The binder covers a largely nonpolar patch on two helices of UDP-3-O-acyl-N-acetylglucosamine deacetylase, together with neighboring strands that carry a tyrosine and positively charged side chains. This target, from Pseudomonadota, is an enzyme of lipid A biosynthesis.

Target sequence: MIKQRTLKRIVQATGVGLHTGKKVTLTLRPAPANTGVIYRRTDLNPPVDFPADAKSVRDTMLCTCLVNEHDVRISTVEHLNAALAGLGIDNIVIEVNAPEIPIMDGSAAPFVYLLLDAGYRRVELRQEICSH

The starting minibinder, 77 residues long: SEERDREADALLEEMMRVWQEAHETGDPRLIRRLERLLRRLEGYPGWIEKIRREDGIKYMIWKFLKEKSTKIIRAAQ

Predicted structure:
């Protein structure tokens, strides 16, 4: 049995985008085993997903971003990524209605508190297809 | 020491699990266990200083759990 973690419930927060100066709504959603960490820009039509893997990461002078194969980007992911890693959250969908994660107070602390308030639960791999 | 740091890390992980369930249920047994975990971790001042200096995320988790646990423990007295 594989013991991975996801959020216990959906949580939302709002903040200001560092680069745009505009209000950004962040929604954190539980996700099944083996989803990984997925960022989703819902301000795009259709929405665009960004797996948070090493190949997608780009560091700039101003922030860390994730880039897809079409050069579409989501910026300012470094603090939320740090919070997720520190809490061992394996599976999550992170939705924002902007090209960036809100800056909050400029640290990982608001994200750590948001994740702890949501709680976490274990998720198991779906093995029912192979069950006999 | 490294051994004591590993002990403290394990206690923090356990405290996180116990706090979630105690917070959700109000179970007095879990609140007493949470109090014991809090007291034990407070006995690792070298670890607390180390994470404050070198592992800001872990320190933020500790501060959150200490604050929230203290509230629930006091409410149960």
């Amino acid at each position: 049995m594989i013991k991975q973690r996801t959020l216990k419930r959906i949580v939302q927060a709002t903040g200001v985008g560092l680069h745009t100066g505009k209000k950004v709504t962040l929604t954190l959603r539980p996700a099944p085993a083996n989803t990984g960490v997925i960022y989703r820009r819902t301000d795009l039509n259709p929405p665009v997903d960004f797996p948070a893997d090493a190949k997608s990461v780009r560091d700039t002078m101003l922030c860390t971003c994730l880039v897809n194969e079409h050069d579409v980007r989501i910026s300012t992911v470094e603090h939320l990524n740090a919070a997720l890693a520190g809490l061992g959250i394996d599976n999550i969908v992170i939705e924002v209605n902007a090209p960036e994660i809100p800056i909050m107070d400029g640290s990982a602390a608001p994200f750590v508190y948001l994740l702890l308030d949501a709680g976490y639960r274990r998720v198991e791999l779906r093995q029912e297809i192979c069950s006999h | 020491s490294e051994e004591r740091d590993r002990e403290a890390d394990a206690l923090l992980e356990e405290m996180m699990r116990v706090w979630q369930e105690a917070h959700e249920t109000g179970d007095p047994r879990l609140i007493r266990r949470l109090e014991r975990l809090l007291r034990r971790l407070e006995g690792y001042p070298g670890w607390i200083e180390k994470i404050r200096r070198e592992d800001g995320i872990k320190y933020m988790i500790w501060k959150f759990l200490k604050e929230k646990s203290t509230k629930i423990i006091r409410a149960a007295q």

The binder's fourth helix lays Ile57, Met60, Ile61 and Phe64 against the target's helices. Its first helix sets Met16 and Gln20 beside target Tyr120, while its Glu13 and Glu24 pair with target Arg5 and Lys8. All structures and changes in binding described here are predictions, with no measurement behind them. Each trial modifies the current lead, meaning the best design so far, and is compared with it.

Trial 1 makes the substitution F64Y, which ranks higher than the start. Both rings rest on target Tyr113 and Leu116, but tyrosine adds a hydrogen bond to target Asp117. The hydroxyl probably helps by reaching a polar partner at no cost to packing. This variant becomes the current lead.

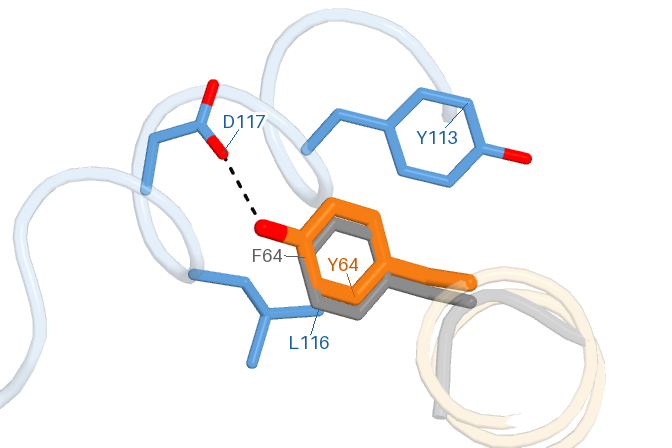
F64Y, with the old side chain in gray, the new one in orange, and target Tyr113, Leu116 and Asp117 in blue. In every panel, a dashed line is a polar contact in that particular model; a bond that most other predictions lack is treated as absent in the text.

In trial 2, M16R is disfavored by the calculation and is dropped. Methionine lies against target Tyr120, whereas the arginine cannot be placed reliably. A positive charge may be unwelcome in a partly nonpolar site near target Arg5.

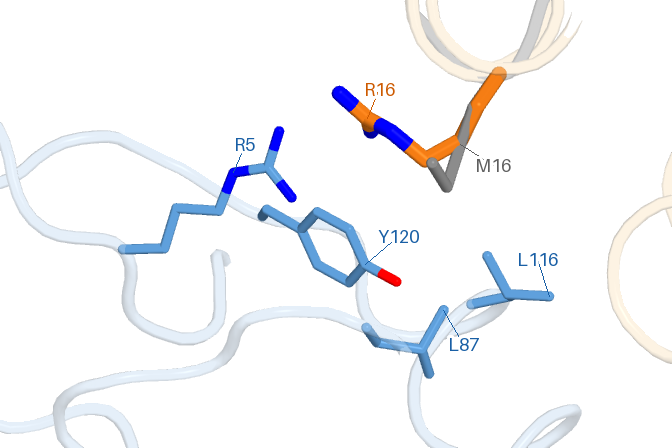
M16R near target Arg5, Leu87, Leu116 and Tyr120.

Trial 3, E13D/Y64R, ranks far lower. In the current lead, Glu13 bonds with target Arg5 and Tyr120, and the binder's Tyr64 engages target Tyr113, Leu116 and Asp117. The positions of both replacements are uncertain. Losing the aromatic ring is a plausible cause, although this trial alone cannot divide the blame.

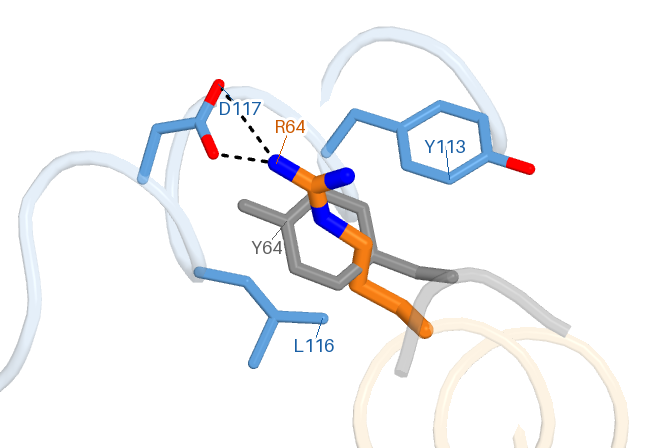
Y64R beside target Tyr113, Leu116 and Asp117.

M60A, in trial 4, is strongly favored and is carried forward. Methionine touches target Ala108, Ala109 and Val112, and alanine keeps the latter two. Binder Tyr64 gains a hydrogen bond to the backbone of target Asp117, although binder Met16 leaves target Tyr120. The smaller side chain may let the helices sit closer together, which can matter more than extra nonpolar bulk.

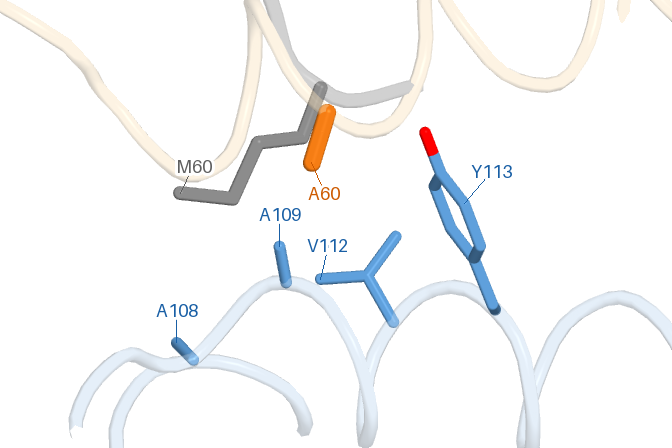
M60A opposite target Ala108, Ala109, Val112 and Tyr113.

Trial 5 tests Y64I, which is predicted to be highly deleterious. Isoleucine meets target Val112, Tyr113 and Leu116 but cannot reproduce tyrosine's hydrogen bonds to Asp117, and binder Ile57 and Ala60 lose packing as well. New contacts, including a salt bridge from binder Lys68 to target Asp117, apparently fail to compensate.

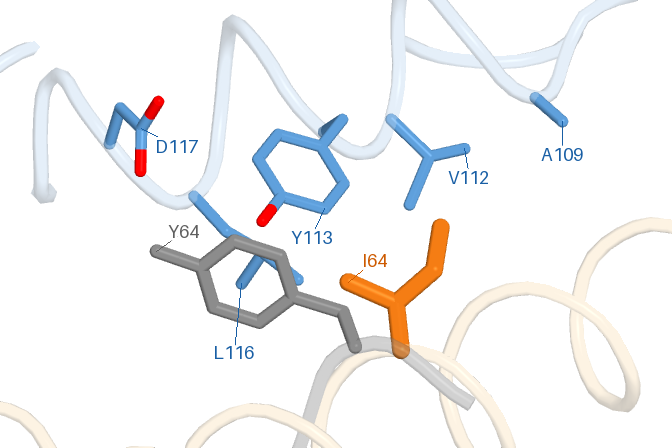
Y64I with target Ala109, Val112, Tyr113, Leu116 and Asp117.

In trial 6, K63D is predicted to be neutral, so the current lead stands. Lysine only grazes target Tyr113, while aspartate forms a hydrogen bond with it. At the edge of an interface, such a bond may merely replace one made with water.

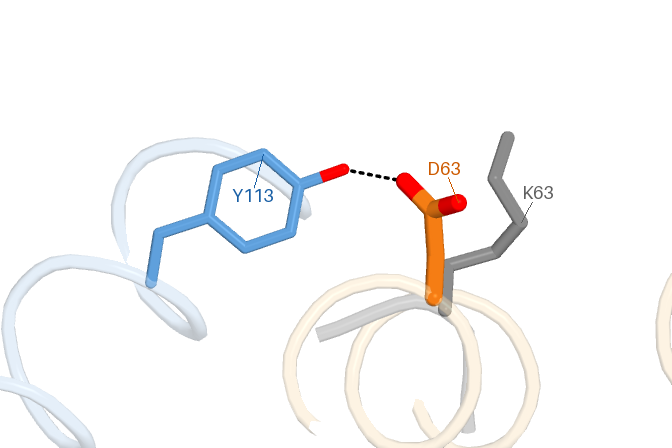
K63D next to target Tyr113.

Trial 7 combines I57F/K68R, and the calculation strongly disfavors the pair. Ile57 of the binder sits on target Ala82, Gly86 and Val112; phenylalanine gives up Ala82 and adds Ala83 and Leu87. Arginine turns lysine's glancing contact with target Asp117 into a salt bridge. The added contacts do not explain the decline. The ring may be too bulky, but neither substitution is tested alone.

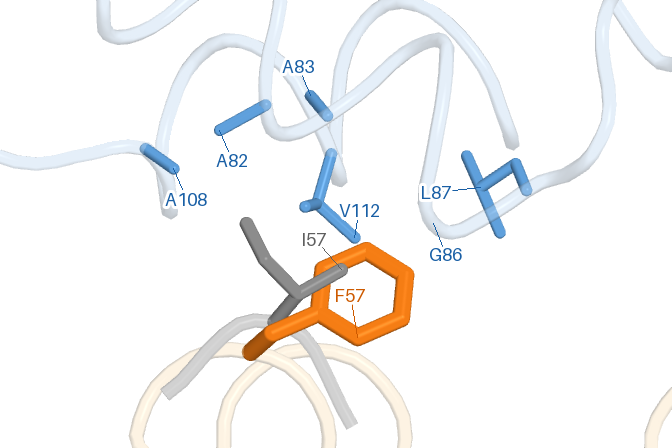
I57F among target Ala82, Ala83, Gly86, Leu87, Ala108 and Val112.

With Y64W in trial 8, the design ranks lower. Tryptophan retains the packing against target Tyr113 and Leu116 and a hydrogen bond to Asp117, but it no longer rests on that aspartate or bonds to its backbone. Binder Ile61 also parts from target Leu116. The site seems sensitive to the ring's shape and to where its polar group points.

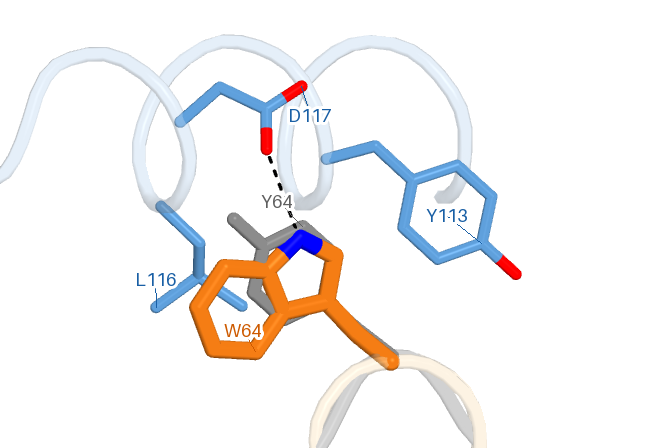
Y64W alongside target Tyr113, Leu116 and Asp117.

Trial 9, I61L, ranks far below the current lead. Either isomer contacts target Leu87 and Leu116. Elsewhere, binder Met16 regains target Tyr120, while binder Tyr64 loses its bond to the backbone of target Asp117. Moving the side chain's branch point may shift the helix, though these modest contact changes hardly account for so large an effect.

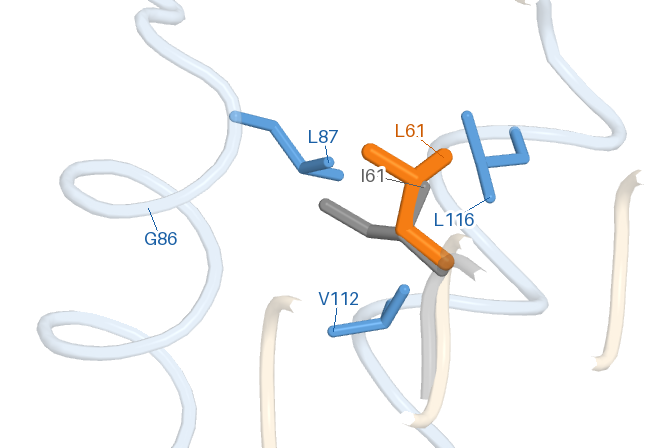
I61L facing target Gly86, Leu87, Val112 and Leu116.

Trial 10 introduces I61Y and is predicted to be deleterious. Like isoleucine, tyrosine touches target Leu87 and Leu116, and it adds a hydrogen bond to target Tyr120. Binder Glu13, Met16 and Ile57 gain contacts too, so the contacts leave the result unexplained. Isoleucine, which stays, may simply fit this hydrophobic surface better.

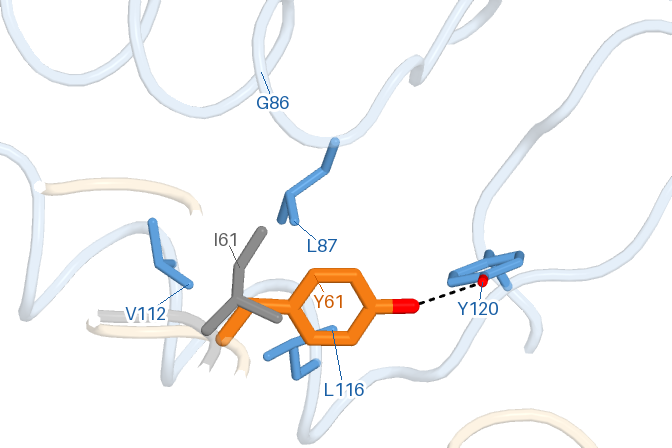
I61Y with target Gly86, Leu87, Val112, Leu116 and Tyr120.

In trial 11, Y64V is disfavored. Valine reaches target Val112 and Tyr113 but lacks tyrosine's contacts with Leu116 and Asp117, and packing rearranges around binder Ile57, Ala60 and Ile61. A short aliphatic side chain appears unable to span both the nonpolar patch and its acidic border.

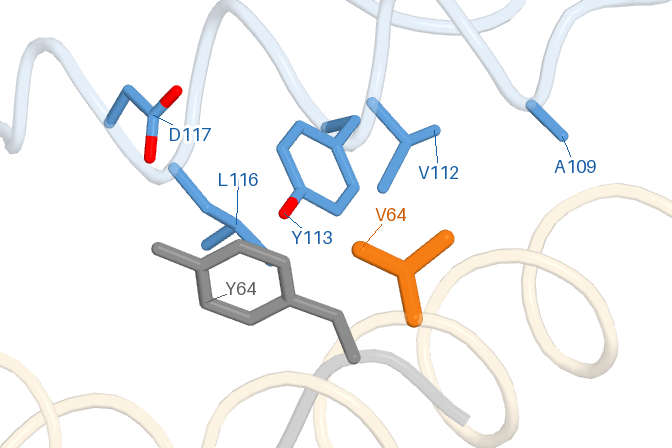
Y64V near target Ala109, Val112, Tyr113, Leu116 and Asp117.

Q20F, in trial 12, ranks about level with the current lead and is not adopted. Glutamine leans on target Tyr120 and hydrogen-bonds to its backbone. Phenylalanine exchanges that bond for broader contact with target Leu116, Gly119 and Tyr120. Meanwhile, binder Ile57 picks up target Ala108 and binder Ile61 loses target Leu116. The gains and losses may roughly cancel.

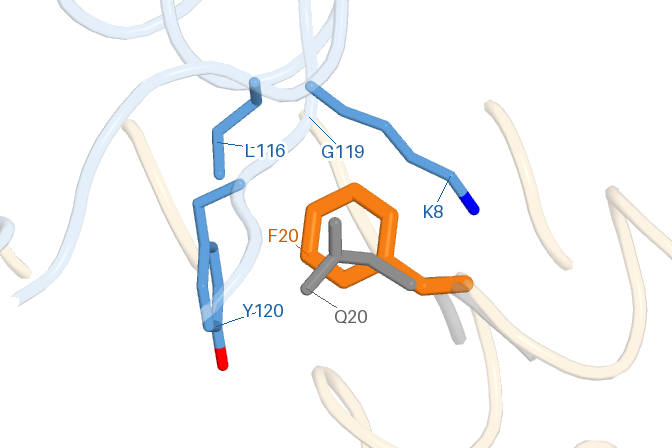
Q20F beside target Lys8, Leu116, Gly119 and Tyr120.

Trial 13 makes R17D, which is predicted to be beneficial. Arginine scarcely reaches target Tyr120, whereas aspartate hydrogen-bonds to it and forms a salt bridge with target Arg122. Binder Met16, Gln20 and Ala60 also gain packing. Reversing the charge likely turns repulsion into attraction along this basic stretch of the target, and R17D joins the current lead.

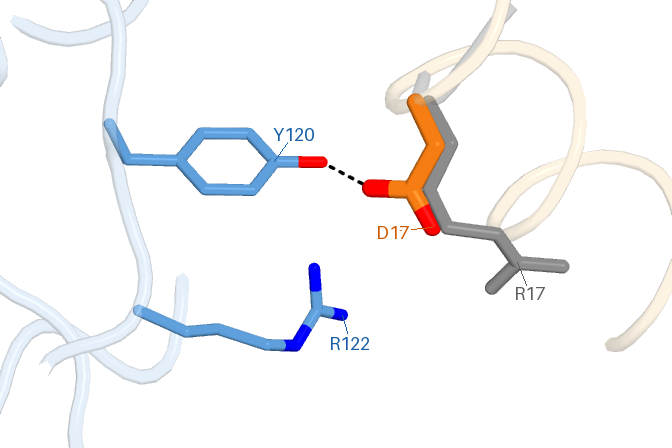
R17D opposite target Tyr120 and Arg122.

In trial 14, E13K leaves the ranking essentially unchanged. Glutamate's salt bridge to target Arg5 disappears, and lysine finds no lasting partner. Binder Asp17 also loses its pairing with target Arg122, which suggests that neither salt bridge is decisive. The glutamate is retained.

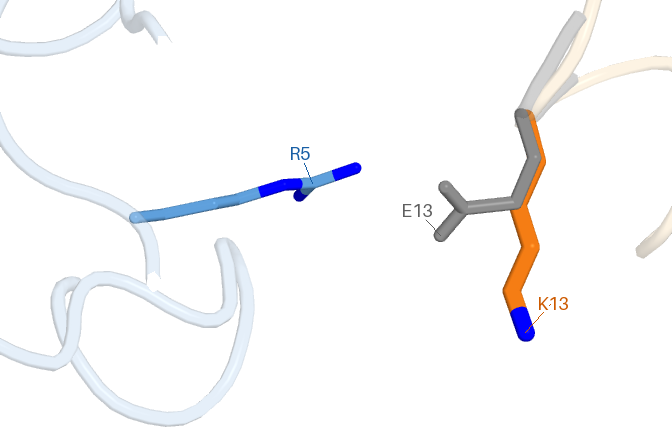
E13K next to target Arg5.

Trial 15 tests I57L, which the calculation strongly disfavors. Leucine keeps the contact with target Ala82 and reaches Ala108, but leaves Gly86 and Val112. Since the two side chains are equal in size, shape is the likely issue: isoleucine branches at the beta carbon, next to the backbone, while leucine carries its bulk farther out.

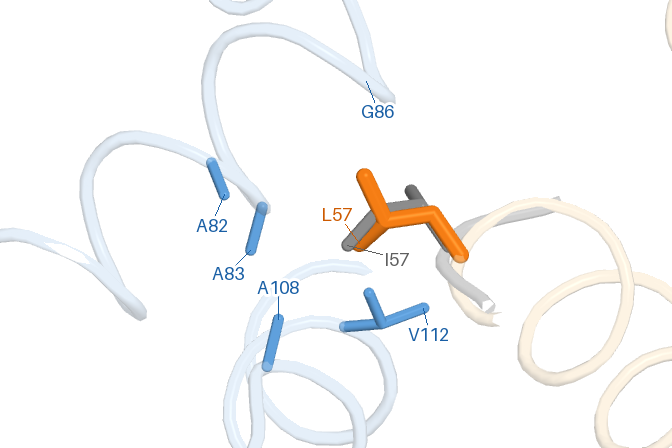
I57L among target Ala82, Ala83, Gly86, Ala108 and Val112.

Trial 16 combines W19R/I57T, which ranks higher and becomes the current lead. Binder residue 19 only brushes target Leu116, whether tryptophan or arginine. Threonine trades isoleucine's contacts with target Ala82, Gly86 and Val112 for Ala108. Binder Asp17 gains a salt bridge to target Arg5, and the backbone of binder Met16 bonds to target Tyr120. Binder Ile61 swaps target Leu116 for Gly86, and binder Glu24 loses a salt bridge to target Arg9.

Threonine gives up the same target contacts that leucine does, so their loss alone is unlikely to explain trial 15. Its compact, beta-branched shape may suit the site, but the benefit cannot be assigned to either substitution separately.

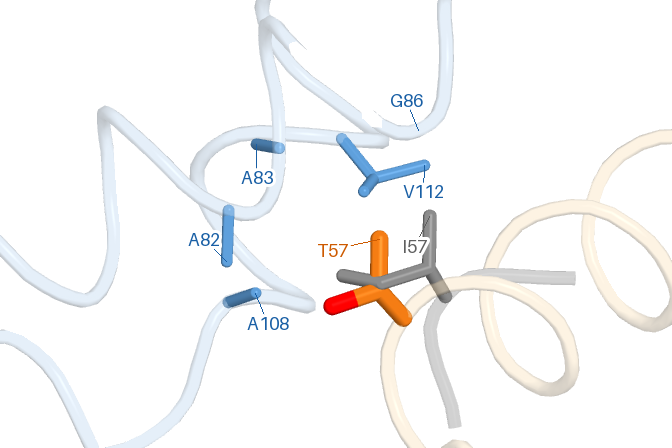
I57T facing target Ala82, Ala83, Gly86, Ala108 and Val112.

In trial 17, E13D is predicted to be neutral and is not kept. Both acids form a salt bridge with target Arg5, so the shorter reach seems adequate. This points to Y64R as the likelier source of the decline in trial 3, although the surrounding sequence has since changed.

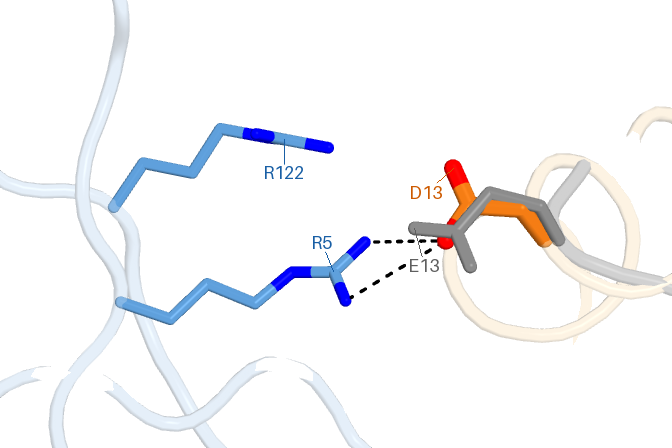
E13D near target Arg5 and Arg122.

The best design overall comes from trial 16. It carries R17D/W19R/I57T/M60A/F64Y, ranks far higher than the start, and has a confidently predicted interface.

Final sequence: SEERDREADALLEEMMDVRQEAHETGDPRLIRRLERLLRRLEGYPGWIEKIRREDGTKYAIWKYLKEKSTKIIRAAQ

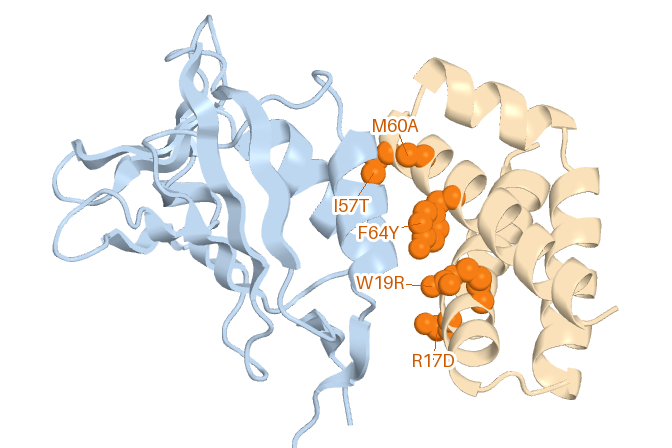
The final complex, with the target in pale blue, the binder in pale orange, and side chains that differ from the start as orange spheres.

Against this target, the predictions favor a closely fitted fourth helix. Binder position 64 does best with tyrosine, which covers target Tyr113 and Leu116 while hydrogen-bonding to Asp117. Position 60 prefers a small alanine against target Ala109 and Val112, and position 61 prefers isoleucine against target Leu87. Position 57 appears to suit a beta-branched residue, either isoleucine or threonine, the latter tested only together with W19R.

On the binder's first helix, the calculation favors methionine at 16 against target Tyr120, and aspartate at 17, within reach of that tyrosine and of target Arg5 and Arg122. Binder positions 13, 20 and 63 are more tolerant. The choices to avoid, according to the predictions, are arginine at 16, a long methionine at 60, leucine at 57 or 61, an aromatic ring at 61 and possibly at 57, and nonaromatic side chains at 64. Across this surface, a fitting shape appears to count for more than an added contact.